# Editing a nanobody against a Clostridium HMA domain-containing protein

The target is an HMA domain-containing protein from Clostridium.

Target sequence: MAKFKIEMNGMSCMHCVGHVKNAFEDCGKVRGMDVEINKAVIEGDLTEEEIKDIIEDEGYDVVKIEKID

Starting nanobody, numbered sequentially rather than by an antibody scheme: EVQLVESGGGLVQPGGSLRLSCAASGFIHDGARLSWVRQAPGKGLEWVATIRGNRNIIDYVDSVQGRFTISRDNAKKSLYLQMNSLRAEDTAVYYCARERRKRGHDEYIIHKRGQGTLVTVSS

Backbone model:
């Protein structure tokens, strides 16, 4: 039940957006998402550590994670 | 950083079975892409099997399909490979690996692996 605003680096196109969307869908803990090039808003039962690990597994860098309730 | 430690290797006769285990230490998310890869004597690394996602999507190399079963237990941070109907050509050092997508590509590459466990299939 937490909402996170995420800044990323390394995404160059909409194909990259798809990779991140699929990764969060596969985790099974996301209730809502809005993913753009180098930006995302994720709502779900996730920790910042999980979010970072998921994004890095897709080959991108996490610049900042902000919990916004 | 995650560390991976394989165990369960040994000497087994053709047709036999062996179960490999991999213990992960450190943090790893539940849907991480985990693989078994192997290296036969004098050969390069060969991908064997991958498990990924919270619903455990699984793929195998053709040569082990129907004989090997990959599984994991996220609560125990463990990865397993059940190997049945073993053949001499399965002789190799088996590695547990964590994969990550190569930046800007669709390809996954080995990010981290353990030190391996030797499986010898011999009469």
């Amino acid at each position: 039940m937490a909402k996170f605003k995420i800044e990323m680096n390394g995404m160059s196109c909409m194909h990259c957006v798809g990779h991140v969307k699929n990764a969060f869908e596969d985790c099974g803990k996301v209730r809502g998402m809005d993913v753009e090039i180098n930006k995302a808003v994720i709502e779900g039962d996730l920790t910042e550590e999980e979010i970072k690990d998921i994004i890095e597994d897709e080959g991108y860098d996490v610049v900042k994670i902000e919990k916004i309730d | 950083e995650v560390q991976l430690v394989e165990s369960g290797g040994g000497l087994v006769q053709p047709g036999g079975s062996l179960r490999l285990s991999c213990a992960a230490s450190g943090f790893i998310h539940d849907g991480a892409r985990l693989s078994w890869v192997r290296q036969a004597p004098g050969k390069g690394l060969e991908w064997v099997a991958t498990i990924r996602g919270n619903r455990n999507i699984i793929d195998y190399v053709d040569s082990v399909q129907g004989r090997f079963t990959i599984s994991r237990d996220n609560a125990k941070k463990s990865l397993y490979l059940q190997m049945n109907s073993l053949r001499a050509e399965d002789t190799a050092v088996y590695y547990c690996a964590r994969e990550r997508r190569k930046r800007g590509h669709d390809e996954y590459i080995i990010h981290k692996r353990g030190q391996g466990t030797l499986v010898t299939v011999s009469s």

All structures and binding effects here are computed, not measured.

## Arg101→Asp, Tyr108→Glu and Ile28→Leu

In the nanobody's CDR3, Arg101 forms a salt bridge with target Glu58, hydrogen-bonds to His19 and pairs backbones with Asp57. Binder Tyr108 also hydrogen-bonds to Glu58, while Ile28 in CDR1 grazes target Asp53.

Predicted affinity falls sharply from the start, and no reliable binding mode emerges. Placing acids beside target Asp57 and Glu58 probably causes repulsion, though the edits' effects cannot be separated.

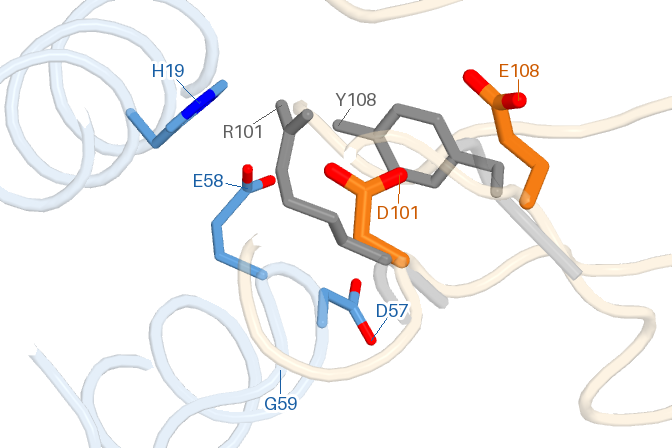
Arg101→Asp and Tyr108→Glu near target His19, Asp57 and Glu58, with old side chains gray, new ones orange and target residues blue. Only one of the repeated predictions is pictured each time, with dashes for its possible hydrogen bonds; the text follows the consensus of the predictions, so the two can differ.

## Arg98→Tyr and Arg101→His

This variant replaces Arg101 along with Arg98, a CDR3 residue salt-bridged to Asp53 and Asp57 on a target helix. Predicted affinity falls, leaving the nanobody's placement uncertain. Tyrosine is neutral and histidine mostly so, which suggests a poorer charge match with this acidic surface.

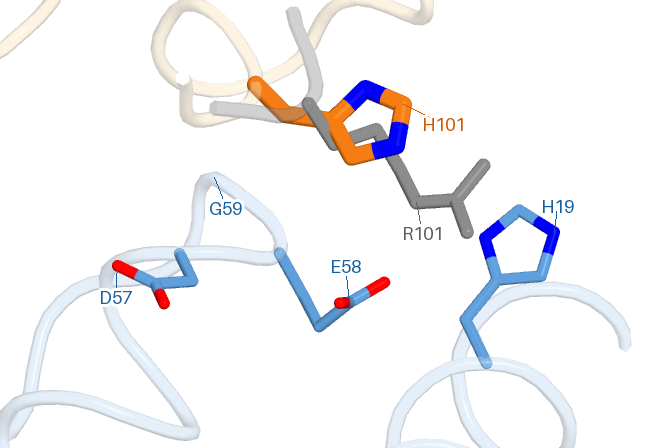
Arg101→His beside target His19, Asp57 and Glu58.

## Arg101→Leu

Here only Arg101 changes, where it lies against target His19 and Glu58. The result is a steep fall in predicted affinity, with no convincing docked structure. Leucine offers hydrocarbon but neither charge nor side-chain hydrogen bonds, so arginine's polar tip appears important.

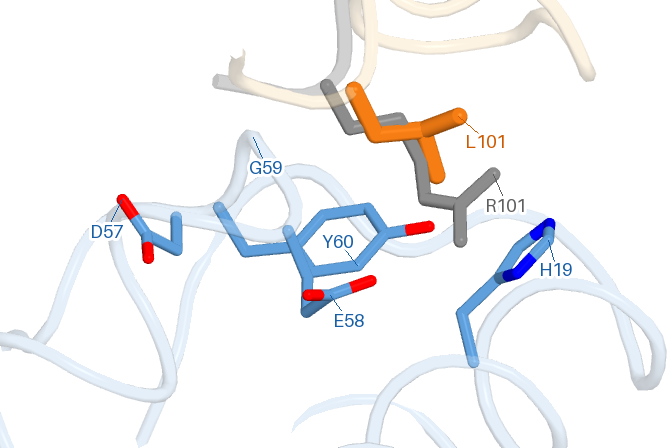
Arg101→Leu beside target His19, Asp57 and Glu58.

## Asn54→Leu

Asn54 in CDR2 makes a backbone-to-backbone hydrogen bond with target Asp26 and rests against Cys27. With leucine, predicted affinity holds steady, so the starting design remains the current lead. Both contacts survive, and packing extends to target Gly28. A main-chain bond needs no particular side chain, which probably explains the tolerance.

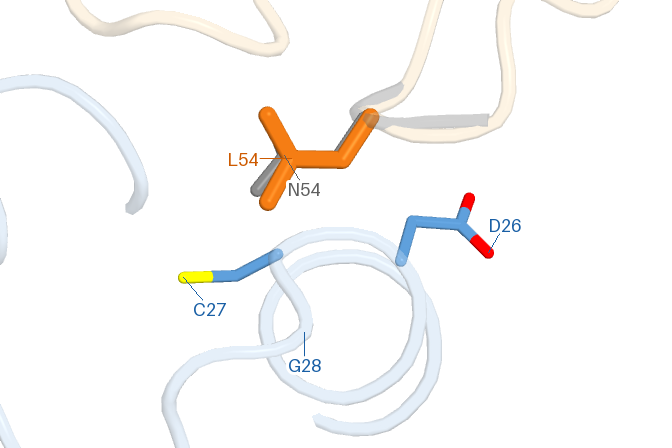
Asn54→Leu next to target Asp26, Cys27 and Gly28.

## Arg103→Gly

This edit removes a CDR3 side chain that forms a salt bridge with target Asp61. Predicted affinity hardly moves, although glycine merely brushes target Gly59. The bridge seems dispensable, perhaps because water solvates the separated charges about as well.

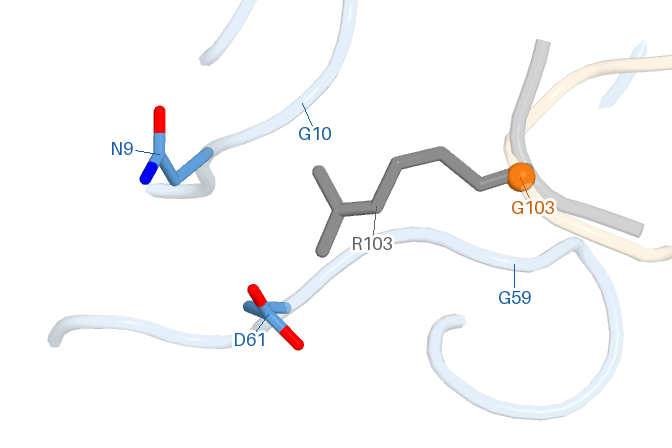
Arg103→Gly near target Gly59 and Asp61.

## Asn54→Ser, Arg103→Lys and Asp106→Tyr

Binder Asn54 contacts target Asp26 and Cys27, Arg103 pairs with target Asp61, and Asp106 in CDR3 hydrogen-bonds to target His15 and His19. Replacing them leaves predicted affinity about level.

Serine keeps the old contacts and adds a bond to Asp26's backbone, lysine preserves the bridge, and tyrosine lies against the histidines. Binder Arg101 trades its His19 hydrogen bond for one to target Glu58's backbone. These look like roughly even exchanges.

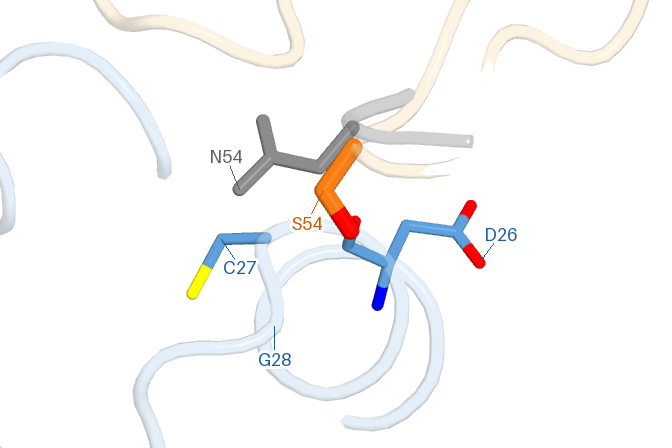
Asn54→Ser next to target Asp26, Cys27 and Gly28.

## Phe27→Ile and Asp106→Ser

Phe27 in CDR1 lies across target Glu49, Glu50 and Asp53, while Asp106 bonds to the target histidines. Predicted affinity is essentially unchanged.

Isoleucine still reaches Glu49 and Asp53, but serine finds no lasting partner. Binder Arg103 gains contact with target Gly10, and Asn54 slips off target Cys27. Apparently neither the phenyl ring nor Asp106's bonds are essential.

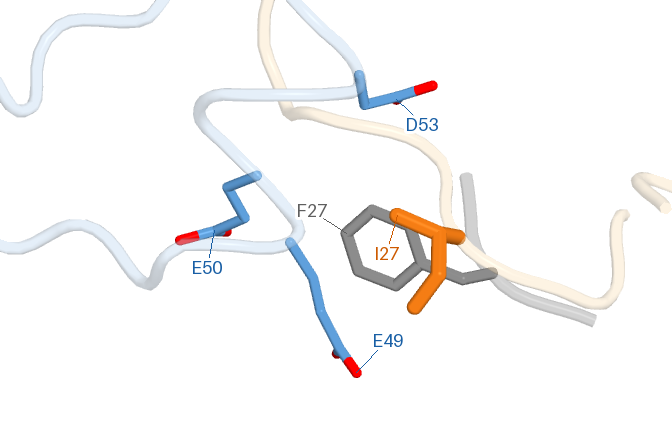
Phe27→Ile beside target Glu49, Glu50 and Asp53.

## Arg103→His

Histidine replaces the arginine paired with target Asp61, with no appreciable change in predicted affinity. The new ring sits against target Gly10 and Tyr60 and hydrogen-bonds to Gly10's backbone. As with glycine, the position seems to manage without a full positive charge.

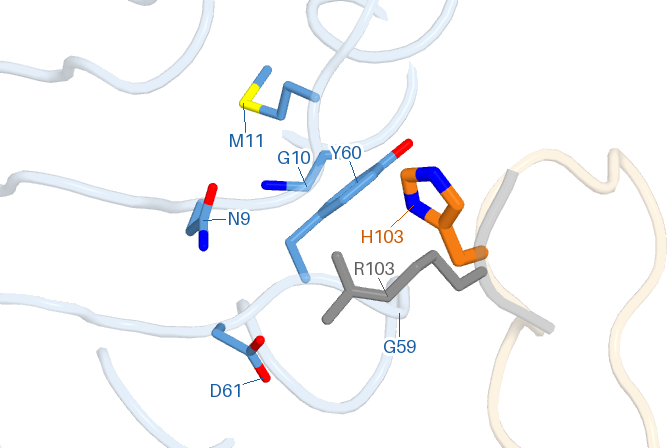
Arg103→His among target Gly10, Tyr60 and Asp61.

## Phe27→Asn and Arg103→Leu

These edits replace the ring on target Glu49, Glu50 and Asp53 and the arginine at target Asp61. Predicted affinity falls, and the complex is too uncertain to read contacts from. Since binder position 103 tolerates other substitutions, lost packing at 27 is a plausible cause, but neither edit is tested alone.

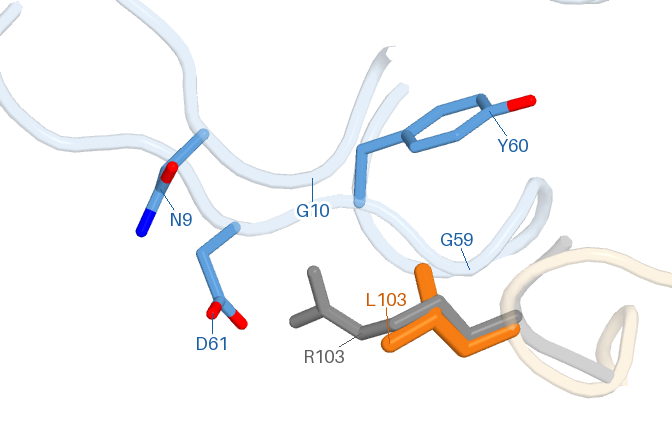
Arg103→Leu near target Gly10, Tyr60 and Asp61.

## His29→Ile

His29 in CDR1 nestles against target Asp53 and Ile54, hydrogen-bonding to Asp57 and, through its own backbone, to Asp53. Isoleucine makes predicted affinity fall, and no dependable binding mode remains. The site probably favors a flat, polar side chain that can both pack and donate a hydrogen bond.

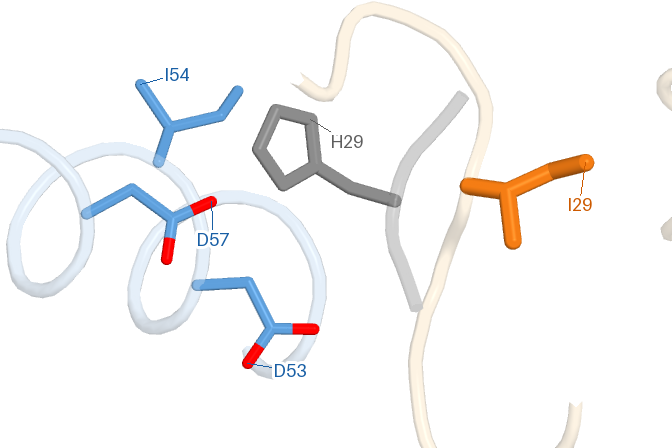
His29→Ile beside target Asp53, Ile54 and Asp57.

## Ile109→Ser

Ile109 in CDR3 has no persistent contact with the target. With serine, predicted affinity rises, and this variant becomes the current lead.

Serine makes no lasting contact either, but binder Arg101 gains a backbone bond with target Gly59, and Arg103 settles against target Gly10. The effect is presumably indirect, perhaps through the loop's shape.

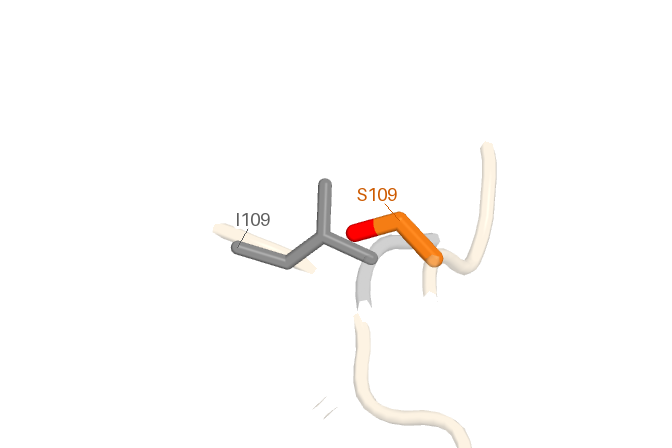
Ile109→Ser, with no target residue close enough to draw.

## Phe27→His and Asn54→Tyr

In the current lead, Phe27 covers target Glu49, Glu50 and Asp53, and Asn54 bonds to the backbones of target Asp26 and Cys27. Predicted affinity falls when both change.

Histidine only skims Glu49, while tyrosine relocates to target Glu50, Asp53 and Ile54. Binder His29 loses part of its hold on that helix, and Asp30 loses its bridge to target Lys29. This suggests a shifted binding mode, for which neither edit alone can be blamed.

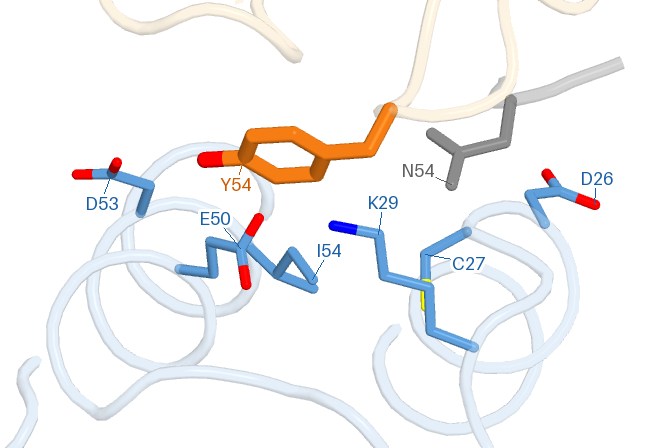
Asn54→Tyr with target Asp26, Cys27, Glu50, Asp53 and Ile54.

## Glu99→Asp, Gly104→Tyr and Tyr108→Asn

Within CDR3, Glu99 grazes target Asp57, Gly104 has no regular partner, and Tyr108 leans on and hydrogen-bonds to target Glu58. Predicted affinity falls far below the current lead's, without a trustworthy bound structure. Losing Tyr108's contact or glycine's flexibility could each be responsible.

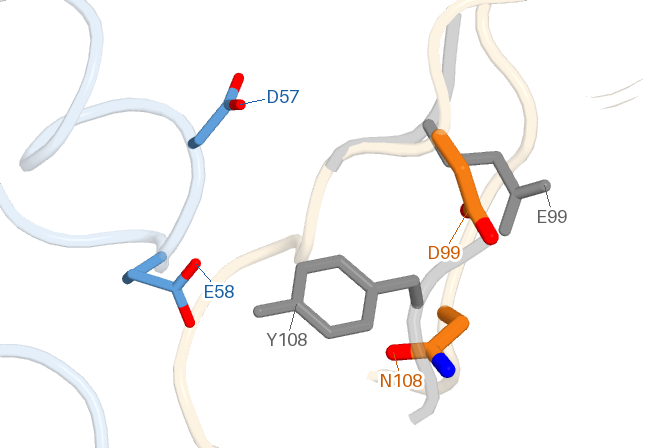
Tyr108→Asn and Glu99→Asp near target Asp57 and Glu58.

## Phe27→Ser, Arg101→Ser and Tyr108→Arg

This variant changes Phe27, which lies on the target's acidic helix, and Arg101 and Tyr108, which both engage target Glu58. A large fall in predicted affinity follows, and the nanobody cannot be placed reliably. That fits the earlier Arg101 replacements, and arginine at 108 does not rescue this combination.

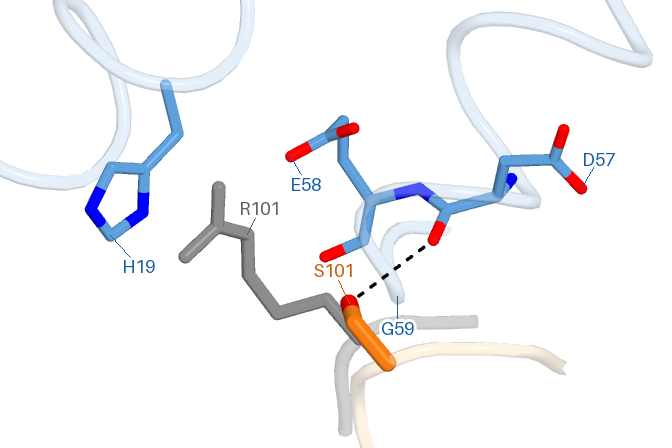
Arg101→Ser beside target His19, Asp57, Glu58 and Gly59.

## Asn54→Tyr, Glu99→Leu and His105→Thr

Binder Asn54 sits at target Asp26 and Cys27, while Glu99 and His105 lightly touch target Asp57 and His19, respectively. Predicted affinity rises, and these edits join Ser109 in the current lead.

Tyrosine keeps the Asp26 backbone bond and spreads over target Asp26, Cys27 and Gly28. The backbones of binder Thr105 and Gly104 bond to target His19 and Tyr60, respectively, though other links go, including Tyr108's hydrogen bond to target Glu58. Leucine still only grazes Asp57 but removes a nearby negative charge. Broader packing, loop adjustment and reduced repulsion may all contribute.

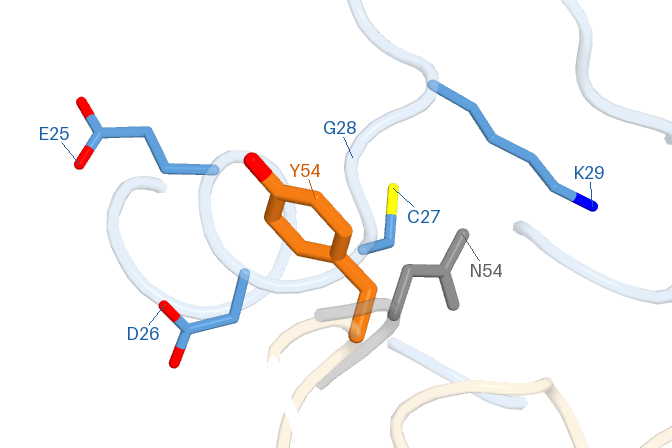
Asn54→Tyr next to target Asp26, Cys27 and Gly28.

## Tyr54→Arg, Gly104→Asp and Thr105→His

Binder Tyr54 covers target Asp26 through Gly28, while Gly104 and Thr105 use their backbones to bond to target Tyr60 and His19. With these replacements, predicted affinity falls.

Arginine still touches Asp26 and Cys27, aspartate bonds to target Ser12, and histidine scarcely reaches His19. The old backbone bonds at these positions disappear, as does binder Asp30's bridge to target Lys29, and together these losses may explain the decline.

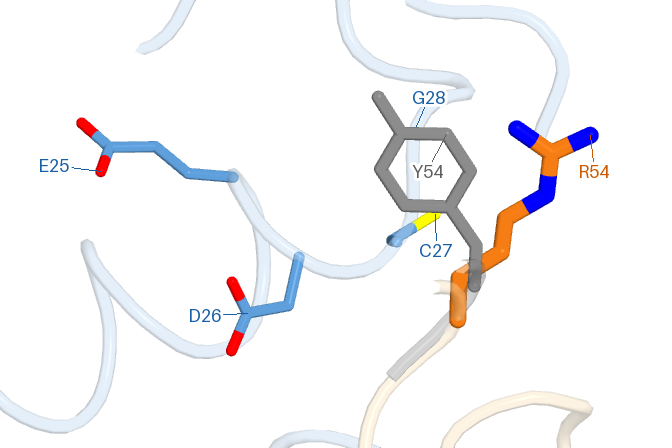
Tyr54→Arg next to target Asp26, Cys27 and Gly28.

## Phe27→His and Asp30→Pro

In CDR1, Phe27 rests on target Glu49, Glu50 and Asp53, and Asp30 pairs with target Lys29. The variant brings a rise in predicted affinity and becomes the current lead.

Histidine hydrogen-bonds to Glu50, and proline fits against target Cys27 and Lys29. Binder Arg33 gains a salt bridge with target Glu58, while Arg98 and Arg100 lose theirs with target Asp53 and Asp57, respectively. Proline may stiffen the loop, and it removes another acid. His27 and Tyr54 fared worse together earlier, so their value apparently depends on the surrounding sequence.

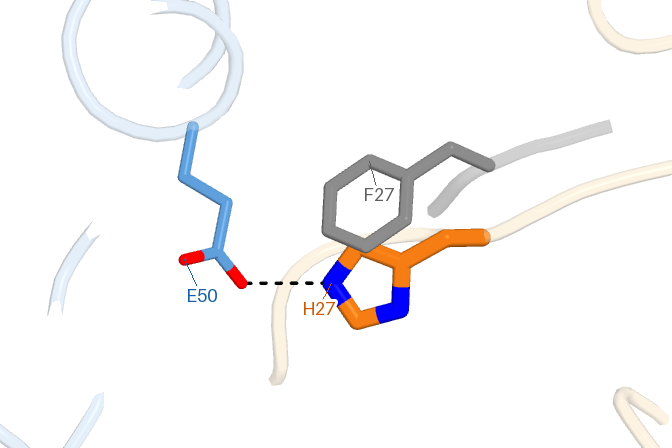
Phe27→His beside target Glu50, with the old binder overlaid on the new pose.

## Glu107→Ser

Glu107 in CDR3 has no stable target partner. Predicted affinity stays about the same with serine, so the edit is not kept. Serine finds no partner either, suggesting that removing negative charge does not help everywhere.

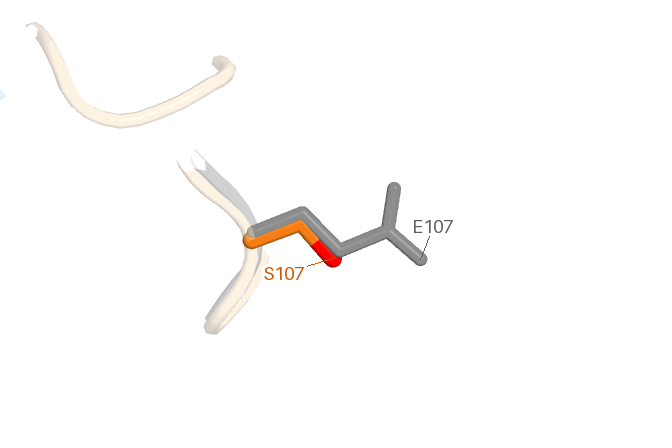
Glu107→Ser, with no target residue near enough to show.

## The best design and what the predictions favor

The best design carries Phe27→His, Asp30→Pro, Asn54→Tyr, Glu99→Leu, His105→Thr and Ile109→Ser. Its predicted affinity is far above the start's, and its interface is modelled with confidence.

Final sequence: EVQLVESGGGLVQPGGSLRLSCAASGHIHPGARLSWVRQAPGKGLEWVATIRGYRNIIDYVDSVQGRFTISRDNAKKSLYLQMNSLRAEDTAVYYCARLRRKRGTDEYSIHKRGQGTLVTVSS

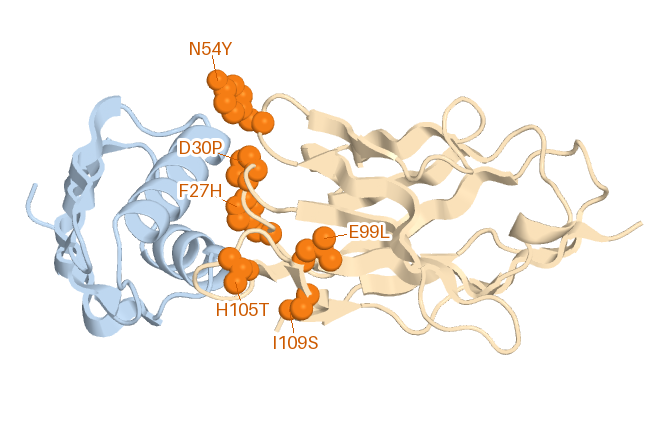
The final complex, with the target pale blue, the binder pale orange and the changed side chains as orange spheres.

The predictions favor arginines facing the target's acids: binder Arg101 and Arg33 at Glu58, Arg98 at Asp57, and Arg52 at Asp26. Single edits most clearly support keeping binder Arg101 and His29, whose side chains combine packing with hydrogen bonding.

Binder position 54 accepts varied side chains when its backbone bond to target Asp26 survives, and positions 103 and 106 are fairly forgiving. Small, polar Ser109 helps on its own, whereas His27, Pro30, Tyr54, Leu99 and Thr105 are supported only in combination.

The models argue against aliphatic replacements for binder His29 or Arg101, and probably against acids facing target Glu58. Binder Tyr108 is also safest kept: every variant replacing it loses much predicted affinity, although each carries other edits too.